The target is 3-oxoacyl-[acyl-carrier-protein] reductase FabG.

Target sequence: MQITSAAKPYPSGSIIMTASVAGLRANAGPTHYAASKAAVISLAQTCSYQLAGTGVRVNAICPGLIATNMTKHVYDMAELRGTQNKIGQLNPVQRGAVPDEVARVALFLGSDESSYVNGQAWAVCGGLSAGHPFVPDKTL

Starting antibody Fv, numbered sequentially along each chain: VH: QVQLVQSGAEVKKPGSSVKVSCKASGYTSTNYYVDWVRQAPGQGLEWIGGIADRKDPTNYNAKFQGRVTITVDKSTTTAYMELSSLRSEDTAVYFCAREDVYDVEPDPEVWGQGTTVTVSS VL: DIQMTQSPSSLSASVGDRVTITCKASQSIDDDLAWYQQKPGKAPKFLIYAASTRASGVPDRFSGSGSGTDFTLTISSLQPEDFATYFCQQLYVMPLTFGQGTKLEIK

Predicted complex (target, then binder):
């Protein structure tokens, strides 16, 4: 049975899901967090196909490191401990994002300006996801 | 999610050594820091030292340097604190605390349940 | 080493009271101060970091303030589960040092 909804004369709609670079790359977050975020990416892809013909788009945003008070604390402790070279893999921008930098991408994906962006998992990560992660336990 | 399980209580003679273990279970990062803190009966908290991993800098409180060795066995996800030349003043509950670091999502600090070490003649 | 001095060493209060605990550093530590809660027989629990930021899962009634040498932990409406000993810790320079603790008793 095929179900069709009444379309608007000017159909539009945007569902934005929040995933993470942890759903795309190893060692970006705790394992359970990474698995849950990978599931979100799959839902965005699957739901975009299930909504075919409705004019509704579905995308995931995959943030990298976000500058928060918790991440500031982690960085400050690393400096104190002398372990700055062990705070995860740096991205090419060499900082965490401010939350607004991710929010502006969400606004774009929610607007008609992104009308052809659908089913995507967009990394907003300063380039973190573009490189190869270091293998843990560097005993070379 | 991460849990720290420490070794059981120990009764030691003065002049001997104790080695307390702190095993992480659950899903963990390979980038972490483990601190050791003790608390004598009825007293406050005293930082002993910490370690990032077995090849990284170990940070010691100078009060304990020369008597304490902090190590990590990555194959078993276990941190160790060994205190030698024990005195009655070393009677305390010894805690480990662990902070896991990831590229994008830090975990909250987690503490072990504590290990009671009693030094008596 | 940086000495951390807490006041008062103990206090009694009733459920619903606003309580304030202070912590003073022997030199400036900027905002590199943490607060912990410890119940008898338990490990310390992380409450506040960076002087004023609540750790995840910590109720809104807990707040921290201050910078430099003078810091305050405030519980805006005391609950029965808040009776515990509270410690501050400086995270500015090693060795990491704690205040001597403030025991909060509920009347």

All structures and binding outcomes here are predicted, not measured.

What does heavy Y33→D do to the interaction with the target?

Prediction: It loosens the interaction. The CDR-H1 tyrosine rests against target R81, and with aspartate the antibody cannot be placed reliably. An opposite charge is apparently no replacement for the tyrosine. The start remains the parent sequence.

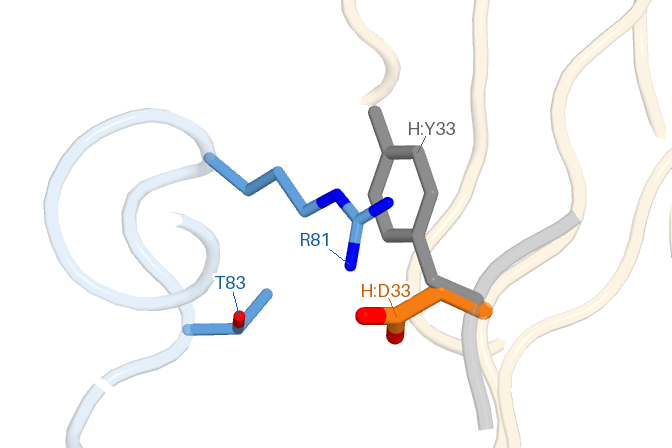
Heavy Y33→D overlaid on the parent pose near target R81 and T83, with the old side chain gray, the new orange and target residues blue. These views use one predicted model apiece and draw its polar contacts as dashes; only those that persist from model to model count as bonds in the text.

May I ask whether heavy E99→L with Y102→K is bad news for binding?

Prediction: Yes, it is bad news. In the parent's CDR-H3, E99 forms a salt bridge with target R81 and Y102 lies along target A28, G29 and P30. This design has no dependable pose, and either substitution could be responsible.

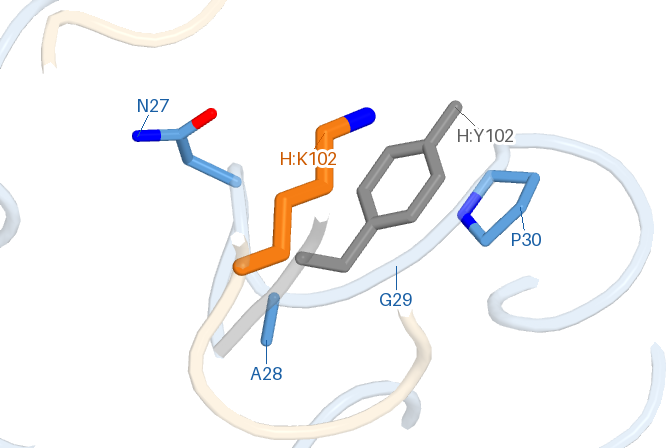
Heavy Y102→K beside target N27 through P30.

Frankly, are heavy G26→P, heavy P57→H and light Y92→H bad news for binding?

Prediction: No, binding improves, and this design becomes the parent sequence. Heavy position 26 still has no lasting contact, while heavy 57 and light 92 still only graze target G82 and L80, respectively. The gains appear in CDR-H3: heavy Y102 meets target N27, heavy D103 forms a backbone hydrogen bond with that residue, and heavy E105 hydrogen-bonds to target Y33. Which substitution brings this about is unclear.

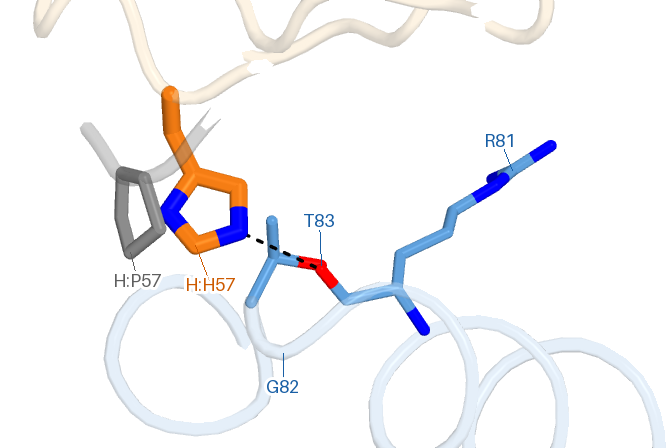
Heavy P57→H beside target R81, G82 and T83.

What do heavy D53→E, heavy N59→F and light M94→Q do to the interaction?

Prediction: They loosen it greatly. In the parent, heavy D53 pairs with target K86, heavy N59 skims target R81, and light M94 lies against target L80 and R81. No credible complex emerges, perhaps because the longer acid or the more polar glutamine fits poorly.

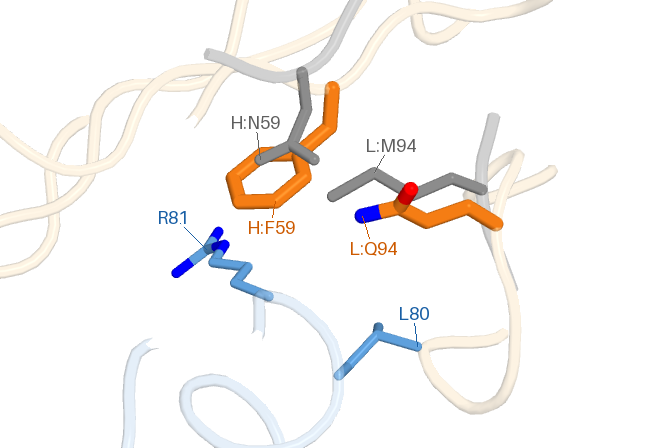
Light M94→Q and heavy N59→F near target L80 and R81.

May I ask whether heavy H57→K, V104→D and D107→S are bad news for binding?

Prediction: Yes, binding weakens. Heavy K57 reaches target T83, and heavy 107 trades target P30 for a faint touch on M70. Heavy D104 hydrogen-bonds to target S20 but lacks valine's packing and backbone bond with target A28. The contacts with target N27 and the salt bridge to target K86 also disappear, and these losses seem to outweigh the gains.

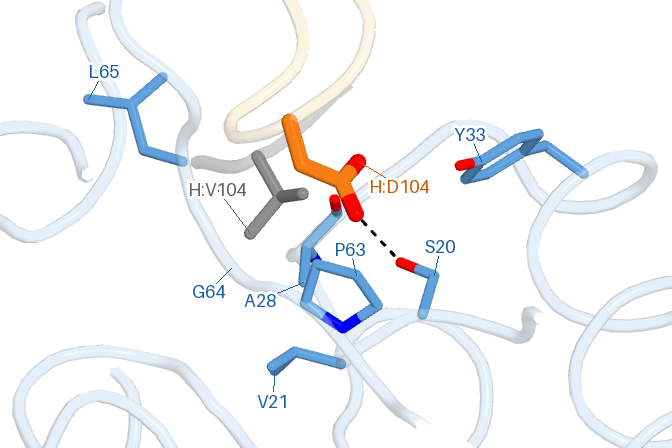
Heavy V104→D among target S20, A28, G64 and L65.

Plainly put, are heavy R54→Y, heavy D107→K and light L91→R bad news?

Prediction: Yes, binding suffers badly, and the pose is uncertain. The parent's heavy R54 forms a salt bridge with target D137, heavy D107 touches target P30, and light L91 sits against target M77. Removing an ion pair and putting a charge beside methionine could both be costly.

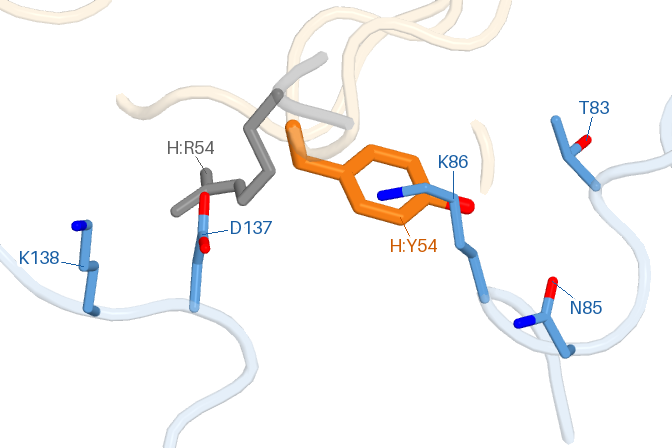
Heavy R54→Y overlaid on the parent pose near target K86 and D137.

What does heavy P108→W do to the interaction?

Prediction: It loosens it. Tryptophan leans on target M70, which proline hardly reaches, but heavy Y27 leaves target T31 and heavy E105 loses its hydrogen bond to target Y33. Proline may hold CDR-H3 in a shape worth more than the added contact.

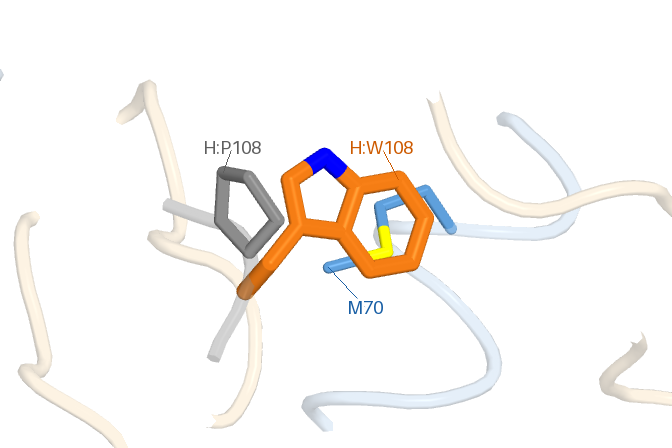
Heavy P108→W beside target M70.

Could you tell me whether heavy Y33→D with V101→Y is bad news for binding?

Prediction: Yes, very bad news. The original residues contact target R81 and I87, respectively, and this design finds no convincing placement. The aspartate is already unfavorable alone, so the new tyrosine's share is uncertain.

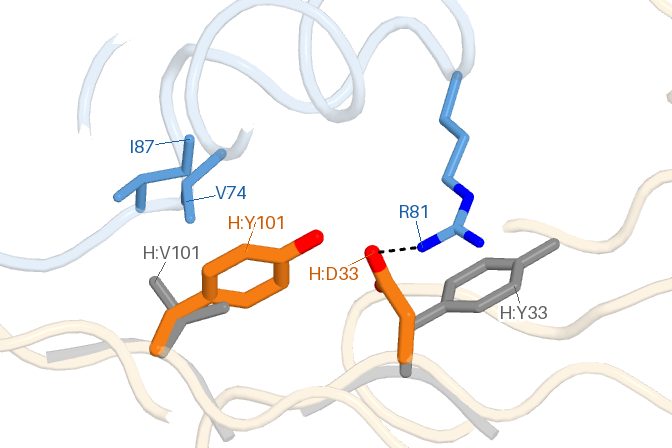
Heavy V101→Y and Y33→D near target V74, R81 and I87.

Frankly, are heavy N31→G, heavy Y102→G and light L91→F bad news for binding?

Prediction: Yes, binding falls sharply, with no trustworthy pose. In the parent, heavy N31 hydrogen-bonds to the target K86 backbone, heavy Y102 covers target N27 through P30, and light L91 meets target M77. The glycines remove side chains and may slacken both loops, though the effects cannot be separated.

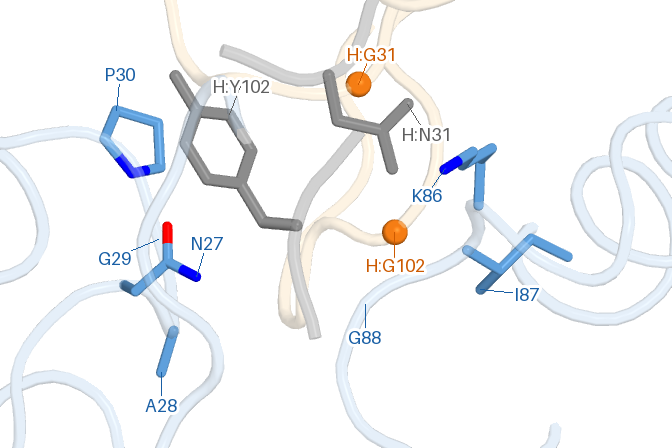
Heavy Y102→G and N31→G near target N27 through P30 and K86.

What do heavy R54→H, light D31→W and light D32→N do to the interaction?

Prediction: They loosen it severely, leaving the pose unresolved. Asparagine should relieve repulsion between light D32 and target D76. However, histidine is unlikely to keep heavy R54's salt bridge to target D137, and tryptophan adds bulk where light D31 just brushes target K72.

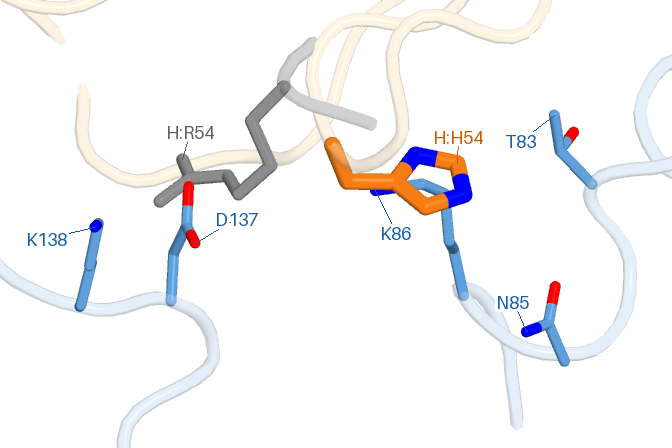
Heavy R54→H overlaid on the parent pose near target K86 and D137.

May I ask whether heavy V101→F is bad news for binding?

Prediction: No, it is good news, and this design becomes the parent sequence. Valine contacts only target I87, whereas phenylalanine spans target V74, K86 and I87, suggesting that the ring fills a largely nonpolar space better. Heavy Y33 also gains target T83, and heavy D103 gains target A28 and G88, although heavy N31 loses its hydrogen bond.

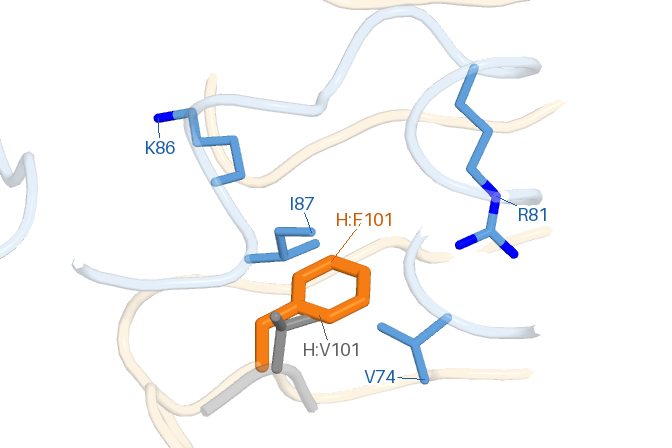
Heavy V101→F among target V74, K86 and I87.

Plainly put, is heavy P26→G with D107→S bad news?

Prediction: No, binding rises, and both substitutions enter the parent sequence. The restored glycine, like the proline, has no stable target contact, and serine touches target P30 less than aspartate does. The contacts do not explain the improvement.

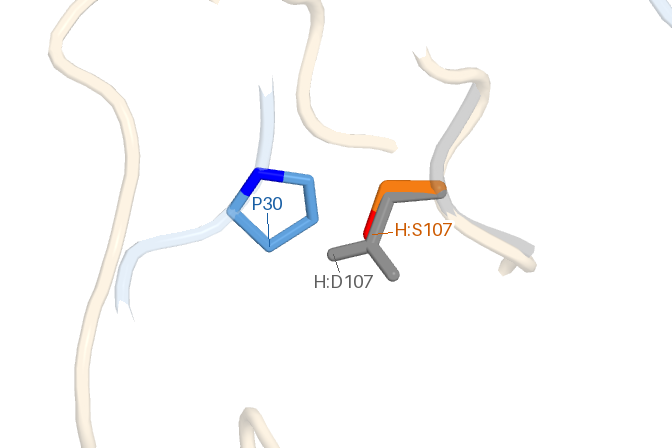
Heavy D107→S beside target P30.

What do heavy D53→E and light M94→E do to the interaction?

Prediction: They loosen it. Heavy E53 loses the salt bridge to target K86 while staying near the negative target D137. Light E94 keeps target L80 but gives up methionine's contact with target R81, without pairing with its charge. Geometry seems to matter as well as charge.

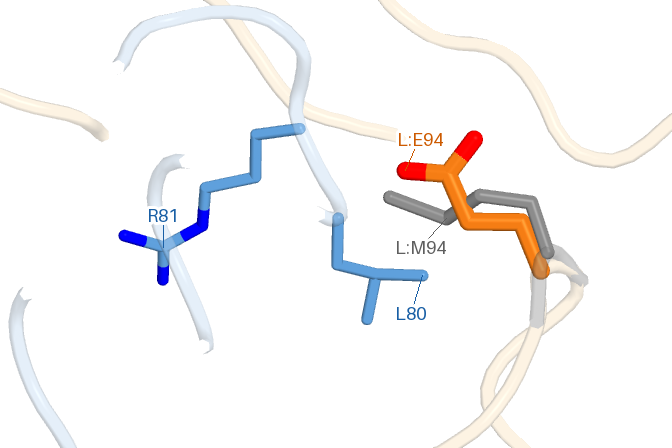
Light M94→E beside target L80 and R81.

Could you tell me whether heavy Y33→F with Y102→V is bad news for binding?

Prediction: Yes, very bad news, and no reliable arrangement is found. The parent's heavy Y33 contacts target R81 and T83, while heavy Y102 stretches across target N27 through P30. Valine is probably too short to cover that loop, though both substitutions may contribute.

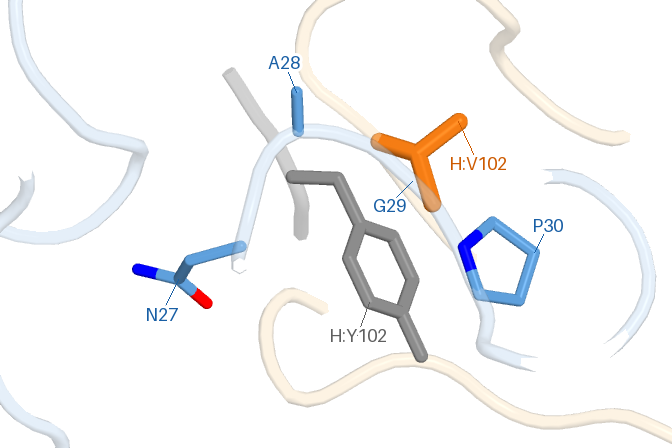
Heavy Y102→V beside target N27 through P30.

Frankly, is heavy Y33→R with light D31→G bad news for binding?

Prediction: Yes, binding drops steeply. Light position 31 has no consistent contact either way. Heavy R33 still touches target R81 but sets a like charge beside it and loses target T83, while heavy E99 loses its salt bridge to that arginine. Repulsion is a plausible cause.

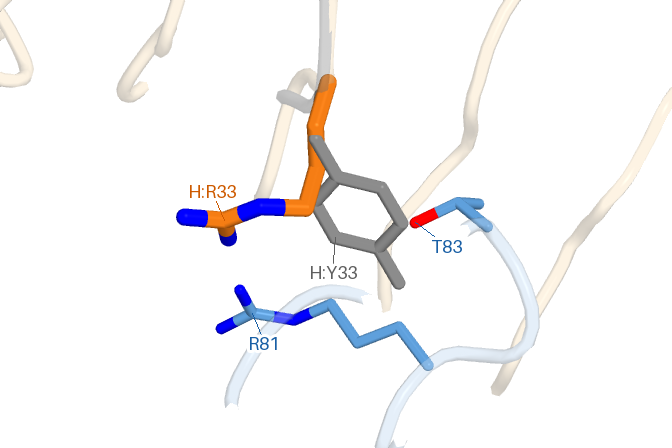
Heavy Y33→R beside target R81 and T83.

What does heavy Y33→F alone do to the interaction?

Prediction: It loosens it. Phenylalanine keeps the contacts with target R81 and T83, so the tyrosine hydroxyl appears to contribute something they do not reveal. The loss is smaller than when heavy Y102→V accompanies it, which suggests that Y102 matters too.

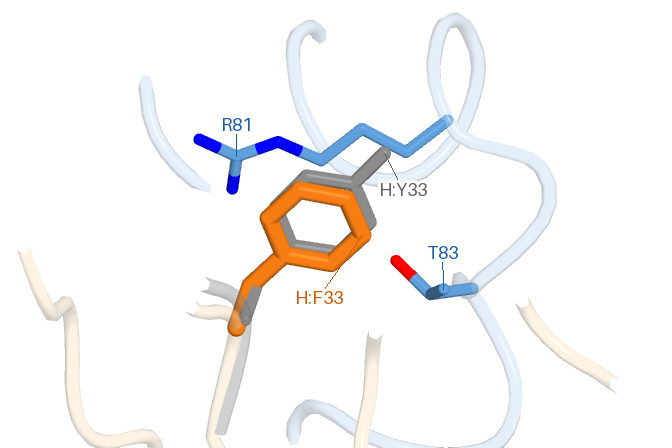
Heavy Y33→F beside target R81 and T83.

May I ask whether heavy H57→F with light T53→Y is bad news for binding?

Prediction: No, neither good nor bad, and the parent sequence stays. Heavy H57 hydrogen-bonds to the backbone of target R81 and G82, whereas phenylalanine rests on target K86. Light Y53 keeps threonine's contact with target N69 without its hydrogen bond. New packing may offset the lost bonds.

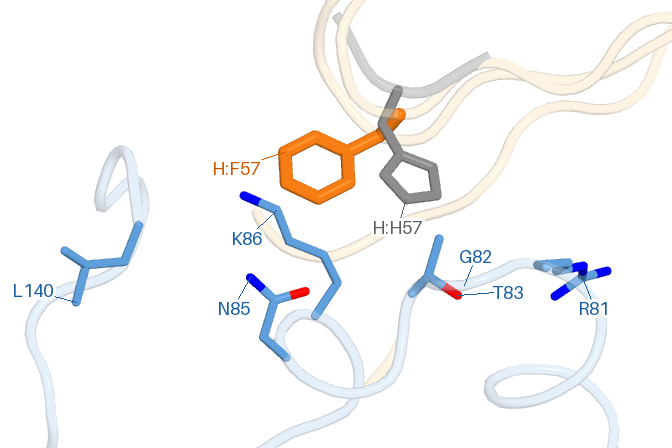
Heavy H57→F near target R81, G82, T83 and K86.

The best design overall carries heavy P57→H, V101→F and D107→S with light Y92→H. It is predicted to bind far better than the start, with a confidently modelled interface.

Its sequence: VH: QVQLVQSGAEVKKPGSSVKVSCKASGYTSTNYYVDWVRQAPGQGLEWIGGIADRKDHTNYNAKFQGRVTITVDKSTTTAYMELSSLRSEDTAVYFCAREDFYDVEPSPEVWGQGTTVTVSS VL: DIQMTQSPSSLSASVGDRVTITCKASQSIDDDLAWYQQKPGKAPKFLIYAASTRASGVPDRFSGSGSGTDFTLTISSLQPEDFATYFCQQLHVMPLTFGQGTKLEIK

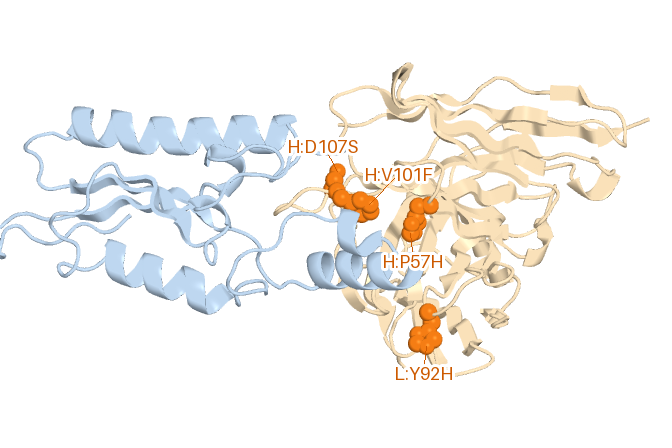
The final complex, with the target pale blue, the antibody pale orange and side chains that differ from the start as orange spheres.

What does this target want from a binder?

The predictions favor a CDR-H3 that lies along target N27 through P30, with tyrosine at heavy 102 and backbone hydrogen bonds from heavy 103 to 105. They prefer phenylalanine at heavy 101 against target V74, K86 and I87, and proline over tryptophan at heavy 108.

Around target R81, they favor acids at heavy 35 and 99, tyrosine at heavy 33 and methionine at light 94. A short acid at heavy 53 pairs with target K86, while light Y49 and L91 supply nonpolar surface for target M70 and M77. Several of these preferences rest only on modelled contacts or combined substitutions.

The predictions argue against replacing heavy Y33, shrinking heavy Y102, or putting charges at the nonpolar contacts of heavy 104, light 91 and light 94.